Shaping a minibinder against a glutamine amidotransferase

The starting design is a helical minibinder of 94 residues. It lays its second and third helices against a mostly helical site on a glutamine amidotransferase from the Parcubacteria group.

Target: MSDRFLLIQIREGREVRDHEYHCLLKIGGLSIGELDRHDLTVGPVDSVRLDELSGVIIGGSGEYAGQDDYPNRESLCRLVVRAERMGLPVLGICFGAQAVAEALGGRSVEDREHGEVGTFTLHRMPAAIGDPLFSACPERFLANEGHHSRVVDLPAGAVTLIESELCPVQVFRSAGGSVYGVQFHPELDRVGMLWRLDRYGGSYGEIDDKKPDSGSQIGDAPETVRLLRAWLKLAVSRRSPST

Starting binder: MRSEAKREERKEKIDKYFSRYKDEDEELSEIIEEIADYIVFLLEMAKRYGIDEDEIIKDIIEEFKFFFRFNGKDGDEAEEEEKEFAYEIIKEFM

Predicted structure:
Amino acid sequence: MSDRFLLIQIREGREVRDHEYHCLLKIGGLSIGELDRHDLTVGPVDSVRLDELSGVIIGGSGEYAGQDDYPNRESLCRLVVRAERMGLPVLGICFGAQAVAEALGGRSVEDREHGEVGTFTLHRMPAAIGDPLFSACPERFLANEGHHSRVVDLPAGAVTLIESELCPVQVFRSAGGSVYGVQFHPELDRVGMLWRLDRYGGSYGEIDDKKPDSGSQIGDAPETVRLLRAWLKLAVSRRSPST
Amino acid sequence: MRSEAKREERKEKIDKYFSRYKDEDEELSEIIEEIADYIVFLLEMAKRYGIDEDEIIKDIIEEFKFFFRFNGKDGDEAEEEEKEFAYEIIKEFM
């Protein structure tokens, strides 16, 4: 039986849902049989059989932030709580990071002044040294960003692992250790970021080269590719063997 | 404006180059058109965001390899002939 991940999507455009799915296959090194997907805009996730998965990925959105009243929000929150109770790996990306934080009792807010659109330098925090996923990451690395909301209050017992100058909670891990939220887009290389900017340029606004960061040009972010693949591998290794 | 005129010029070059193959294989023609349209898109976005052309060409080559994995008609990986053709298109617009 091959390992299977579920991508939960909250994007209203089919073209963008397909792009997100294909980016995860490309960057994650996954085959079609290894990544299922579910469109949260059209149906709840209560019937998802979490015990048959190696992990869950919650994608981004150009329409919603984690604090918003998005379609089937209650269902997603229930899934995140169930997954954490089971110790099932969850990776929340961008919107997904905010959504998992909200589901576990944290809080996200819209904050356009601290929005990040482009490629930014992220910084490893001391807590990352002992983390199974982030302990091997460099002290500084580049990441592709596209957000105007951010997590401001962590869930109880969660820890921040990575920060940027504008976004203190770039990565957090839940108290149980199985849920990660990443504000950056590990599924986007330069090409993927360019495509996303074209699709969402109106929603993101223009890249603001006056912000106090070197993120005015879209670049490669090879460490985030490594991190996505490391998370996938970690999730497979944590899969419950037959008891 | 001016970038729009350059975009149209690039599209015309692609259409002219592509016309050499339009009577061969309908499946190959569709793949060539998708590749050409995507290459033009990436070059235009790279210019819009000030990305060095040499860097975006490297990214296009990698994207093309991935594109063929998903859009090849045998369902696996792109044929070597399709990869060679993509490199020819890229060189035409370098």

Binder Phe41, Leu42, Met45 and Tyr49 cover a hydrophobic patch around target Val191, Leu194 and Trp195. Binder Glu55 and Asp59 form salt bridges with target Arg190, and binder Glu63 with target Lys26. All structures and binding outcomes here are predictions, with no measurements behind them. Each trial changes the best binder so far, called the parent sequence.

Trial 1 is p.Glu63Trp, replacing the glutamate that pairs with target Lys26 and lies against Val191. Predicted affinity is far lower. No reliable pose emerges, perhaps because a bulky, neutral ring fits poorly and cannot pair with the lysine.

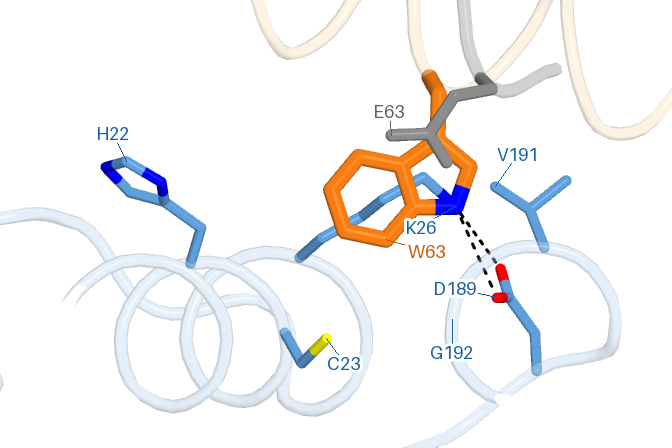
The p.Glu63Trp change near target Lys26 and Val191, with the old side chain gray, the new one orange and target residues blue. The close-ups each come from a single predicted structure, whose polar contacts are dashed; the description keeps to bonds found in a majority of the models.

Trial 2 is p.Leu42Ile/p.Phe70Ile. The leucine rests on target Val191, the phenylalanine on target Leu25 and Ile32. The variant is predicted to bind better and becomes the parent sequence. Binder Ile42 keeps its contact, while Ile70 only grazes target Leu30 and Ile32. The pose shifts: binder Tyr38 gains a hydrogen bond to target His19 and binder Ile31 reaches target Ile32, although binder Met45 and Tyr49 lose some packing. This reseating may explain the gain, but neither change can be credited alone.

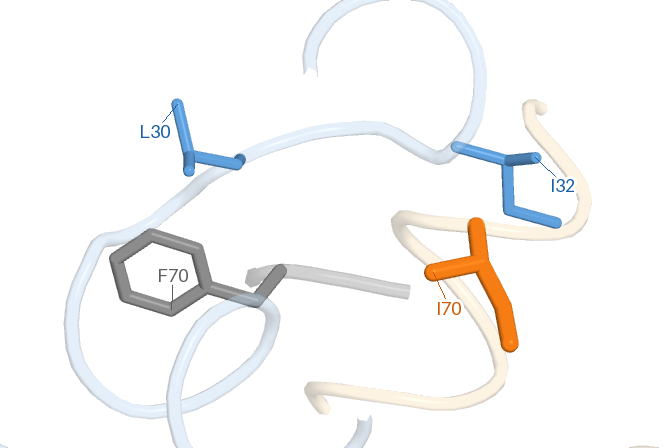
The p.Phe70Ile change near target Leu30 and Ile32, with the old binder laid onto the new pose.

Trial 3 is p.Ala5Glu/p.Glu55Gln. The alanine makes no lasting target contact, and the glutamate pairs with target Arg190. This variant outperforms in silico, so both changes are carried forward. Binder Glu5 stays off the interface, and Gln55 lies against the arginine without a salt bridge. That bridge appears dispensable, though the contacts do not explain the improvement.

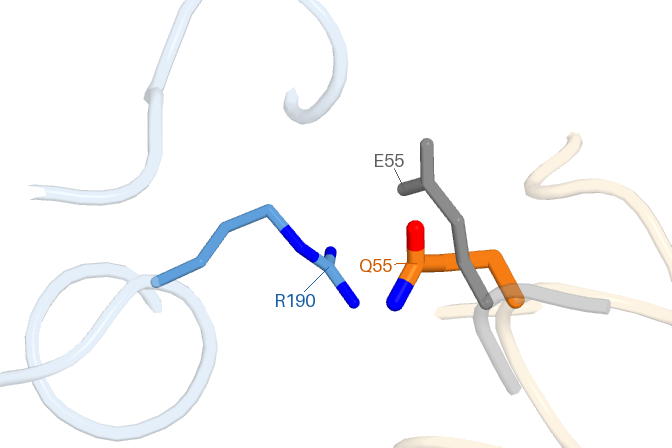
The p.Glu55Gln change beside target Arg190.

Trial 4, p.Tyr49Phe, removes the hydroxyl from a ring touching target Leu194 and Gly215. Predicted affinity is about the same, and the parent sequence stays. Binder Phe49 has no persistent contact, suggesting that this packing contributes little.

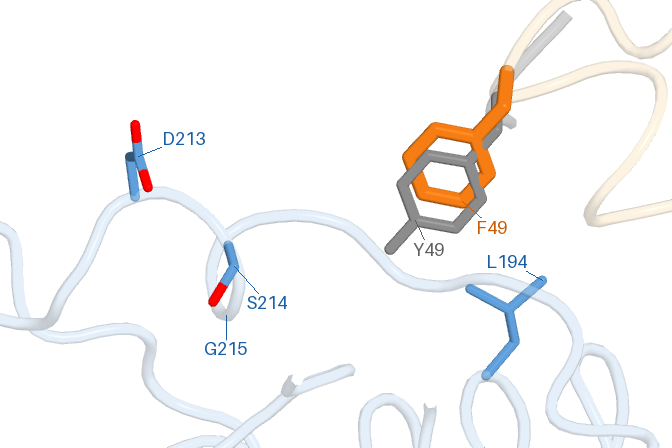
The p.Tyr49Phe change near target Leu194 and Gly215.

Trial 5, p.Tyr49Lys/p.Arg69Tyr, replaces that same tyrosine and an arginine that hydrogen-bonds to the backbone of target Leu25, Gly29 and Leu30. The pair is expected to reduce affinity greatly. Binder Lys49 loses touch with the target, and Tyr69 bonds only to Gly29. Arginine can donate hydrogen bonds to several carbonyls at once, which tyrosine cannot. That loss is a plausible cause, although the lysine may contribute.

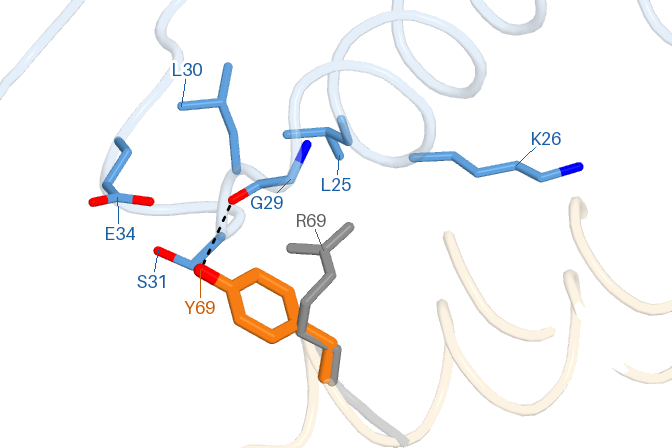
The p.Arg69Tyr change beside target Leu25, Gly29 and Leu30.

Trial 6, p.Glu27Val, alters a residue that brushes target Ile32. The variant performs comparably in silico and is not kept. Valine settles against the isoleucine, but one small hydrophobic contact apparently adds little.

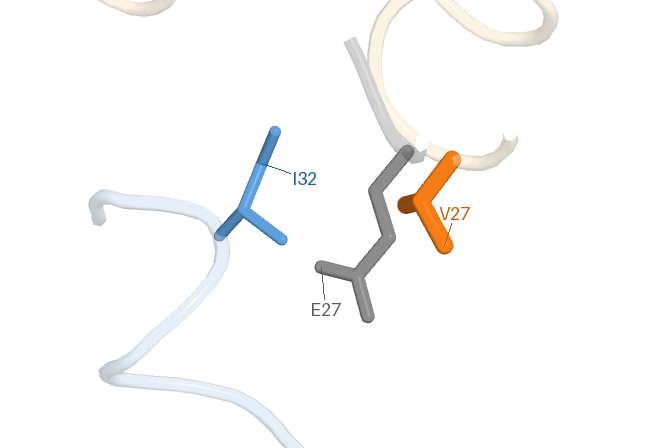
The p.Glu27Val change beside target Ile32.

Trial 7 is p.Glu34Asp/p.Tyr38Phe. The glutamate sits against the like-charged target Asp18. The tyrosine hydrogen-bonds to target His19 and the Gly192 backbone, and contacts His22, Val191 and Trp195. The variant is predicted to bind worse. The pose moves, binder Asp34 loses contact, and Phe38 keeps only Val191. The missing hydroxyl probably helped anchor the ring, though its effect is not isolated.

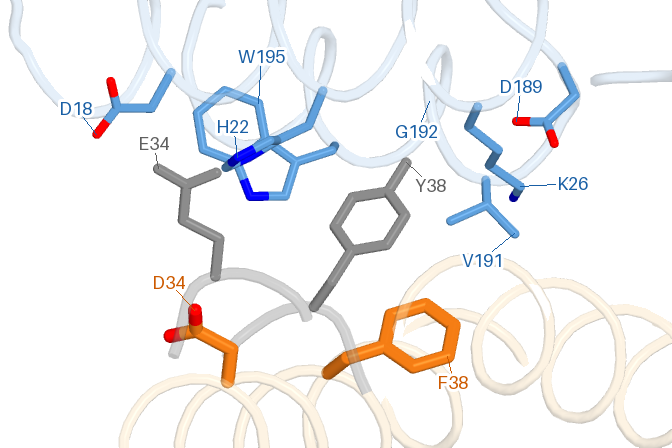
The p.Glu34Asp/p.Tyr38Phe changes near target Asp18, His22, Val191, Gly192 and Trp195.

Trial 8, p.Glu34Met/p.Arg48Leu, replaces the glutamate beside target Asp18 and an arginine paired with target Asp198. Predicted affinity hardly moves, so the parent sequence stands. Binder Met34 lies on Asp18, while Leu48 has no stable contact. Relieving a repulsion may offset losing a salt bridge, or both may matter little.

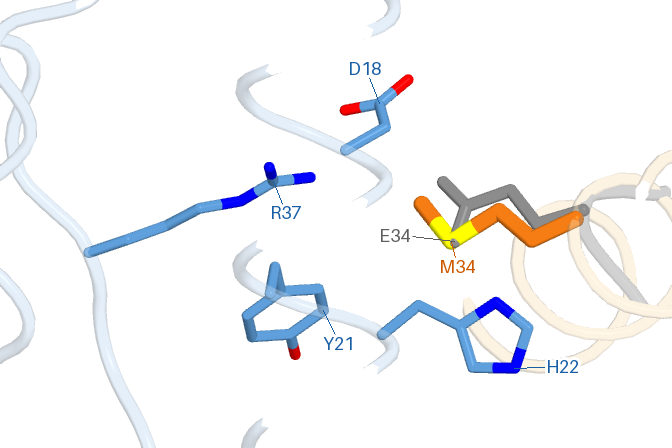
The p.Glu34Met change near target Asp18, Tyr21 and His22.

Trial 9, p.Arg48Lys/p.Phe66His, changes that arginine and a phenylalanine resting on target His22, Leu25 and Lys26. This combination underperforms in silico. Binder Lys48 scarcely reaches Asp198, and His66 keeps the same neighbors, but binder Arg69 loses all its hydrogen bonds to the target backbone. Since the salt bridge was expendable in trial 8, this indirect loss seems the likelier cause.

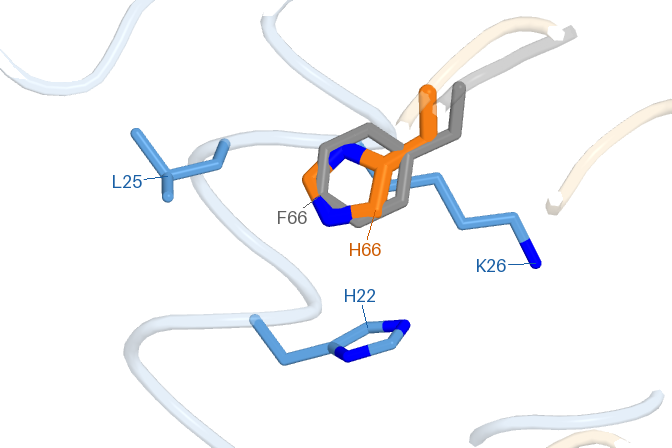
The p.Phe66His change against target His22, Leu25 and Lys26.

Trial 10 is p.Phe41Glu/p.Glu63Gln. The phenylalanine spans target Val191, Leu194, Trp195 and Asp198. The glutamate pairs with target Lys26 and hydrogen-bonds to His22. The variant is predicted to bind much worse. In a shifted pose, binder Glu41 still touches Trp195 but brings negative charge close to Asp198, and Gln63 makes only glancing contacts. Either the repulsion or the lost salt bridge could be responsible.

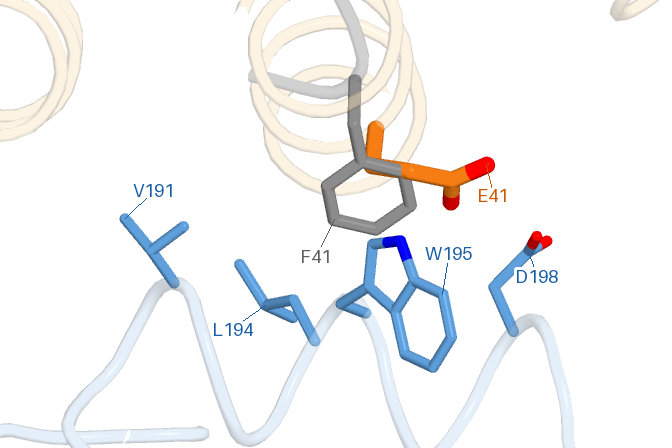
The p.Phe41Glu change near target Val191, Leu194, Trp195 and Asp198.

Trial 11, p.Phe41Val/p.Phe66Ser, shrinks both the ring on the Trp195 patch and the ring beside target Lys26. Predicted affinity is roughly unchanged, and neither change is kept. Binder Val41 retains Trp195 and Asp198, and Ser66 only Lys26. As the pose adjusts, binder Ile42 reaches target Leu194 and Trp195, and binder Met45 reaches target Leu197, which may compensate.

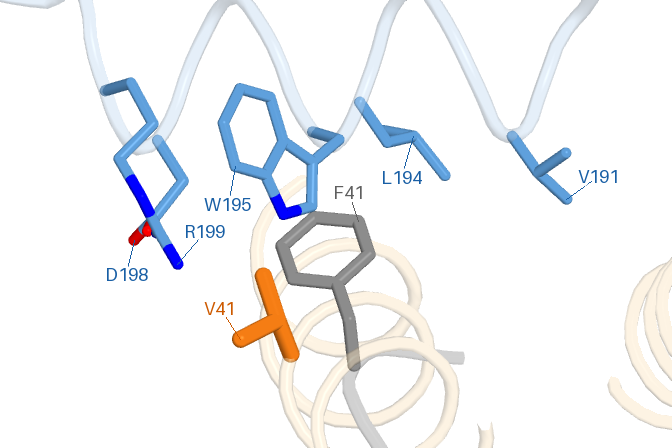
The p.Phe41Val change near target Trp195 and Asp198.

Trial 12 is p.Leu28Gly/p.Met45Phe. The leucine skims target Ile32, and the methionine rests on target Leu194. These changes are expected to reduce affinity. Binder Gly28 loses its contact, while Phe45 stays on Leu194, so the contacts explain little. Glycine may weaken the helix, or the rigid ring may fit less well.

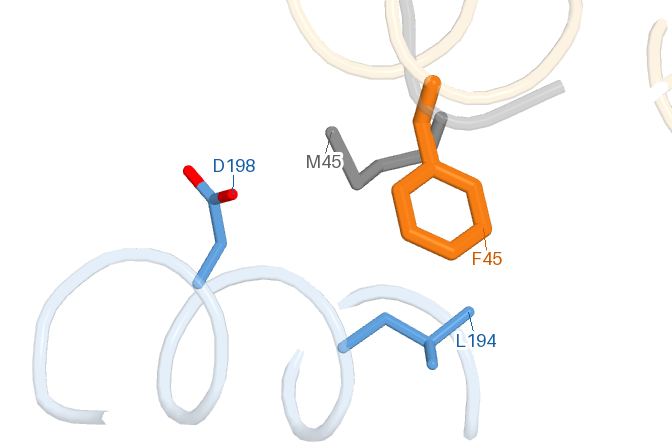
The p.Met45Phe change near target Leu194 and Asp198.

Trial 13, p.Phe41Lys, changes only the ring covering target Val191, Leu194 and Trp195. Predicted affinity is lower. The lysine forms salt bridges with target Glu15 and Asp198 but leaves the hydrophobic patch, and in the altered pose binder Tyr38 loses its bond to target His19. Alongside the valine and glutamate variants, this suggests that position 41 needs nonpolar character more than size.

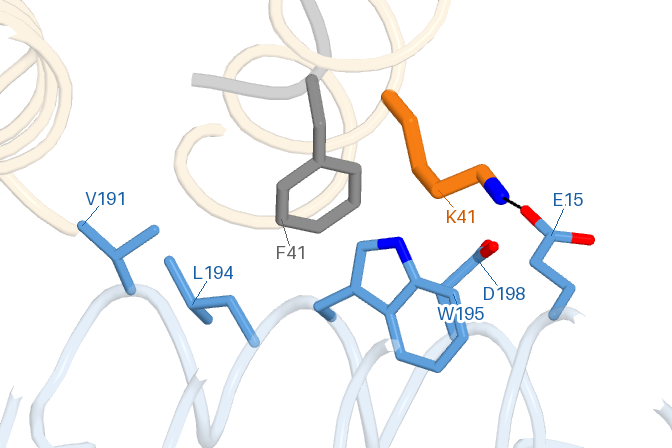
The p.Phe41Lys change near target Glu15, Trp195 and Asp198.

Trial 14, p.Leu28Lys/p.Glu34Asp, replaces the leucine near target Ile32 and the glutamate against target Asp18. The variant is predicted to bind about equally well, leaving the parent sequence in place. Binder Lys28 still skims Ile32, and Asp34 remains near Asp18 while hydrogen-bonding to target His22. Tolerance of aspartate here points further toward the tyrosine change as the problem in trial 7.

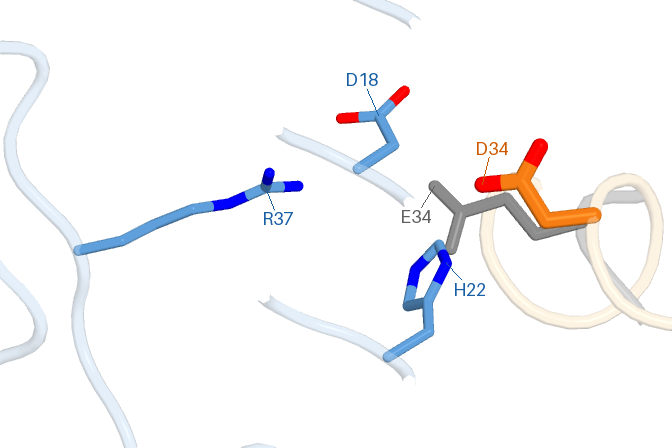
The p.Glu34Asp change near target Asp18 and His22.

Trial 15, p.Ile42Thr/p.Arg69Lys, alters the isoleucine on target Val191 and the arginine bonded to the target backbone. The pair underperforms in silico. Binder Thr42 still meets Val191, while Lys69 touches target Gly29 and Leu30 without those hydrogen bonds. Positive charge alone seems insufficient, although the more polar threonine may share the blame.

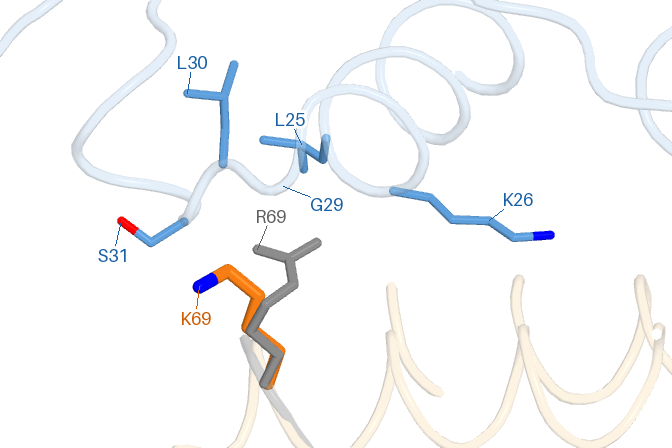
The p.Arg69Lys change beside target Leu25, Gly29 and Leu30.

Trial 16 is p.Ile51Met/p.Glu63Arg. The isoleucine, in a binder loop, lightly touches target Arg190 and Leu194, and the glutamate engages target Lys26 and His22. Predicted affinity falls sharply, and the binder cannot be placed with confidence. Arginine would face the like-charged lysine, a likely cause, though the methionine is not tested separately.

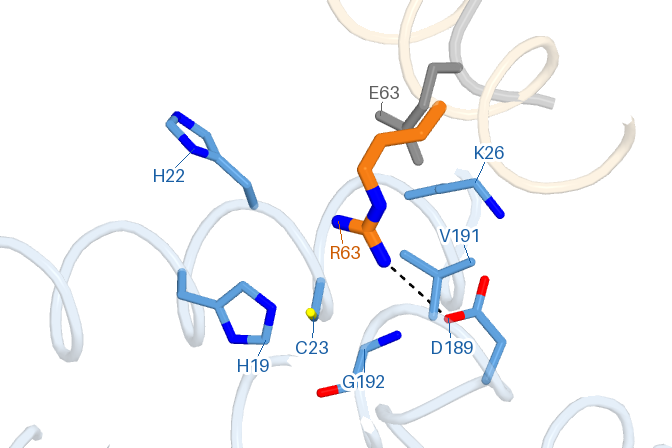
The p.Glu63Arg change near target His22, Lys26 and Val191.

Trial 17, p.Phe67Leu, changes a third-helix residue with no lasting target contact. It is expected to enhance affinity and is adopted. The leucine also stays off the target, but binder Ile31 now reaches target His22. Repacking within the binder may be responsible, though the contacts cannot establish this.

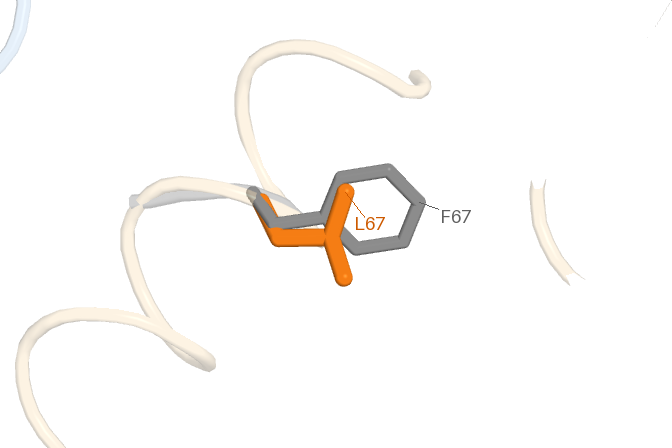
The p.Phe67Leu change, with no target residue close enough to be drawn.

The best design overall carries p.Ala5Glu/p.Leu42Ile/p.Glu55Gln/p.Phe67Leu/p.Phe70Ile. It is predicted to bind far better than the starting design, with a confidently modelled interface.

Final binder: MRSEEKREERKEKIDKYFSRYKDEDEELSEIIEEIADYIVFILEMAKRYGIDEDQIIKDIIEEFKFLFRINGKDGDEAEEEEKEFAYEIIKEFM

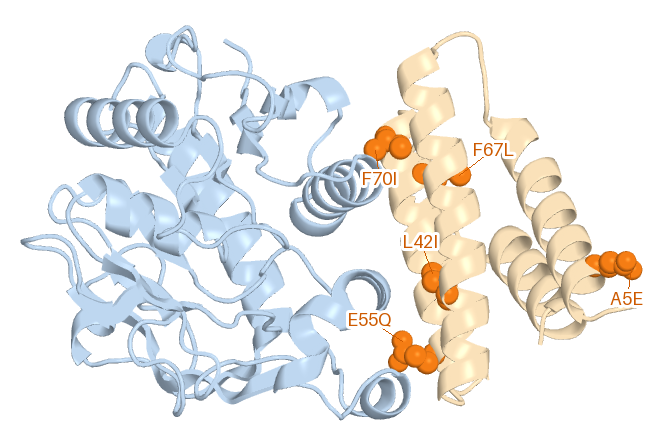
The final complex, with the target pale blue, the binder pale orange and side chains that differ from the start as orange spheres.

The predictions favor three polar anchors on the binder: glutamate at 63 facing target Lys26, arginine at 69 bonding to the backbone of target Leu25, Gly29 and Leu30, and tyrosine at 38 reaching target His19 and Gly192. Much of this evidence comes from paired changes. Binder positions 41 and 42 suit nonpolar side chains over the target's Val191 and Trp195 patch. Binder Asp59 still pairs with target Arg190 in the final design but is never tested.

Binder positions 27, 34, 48 and 55 appear more tolerant, and the best model has smaller aliphatic residues at 67 and 70. The predictions disfavor charge at 41, losing the acid at 63, and replacements at 38 or 69 that keep a similar shape or charge but give up the hydrogen bonds.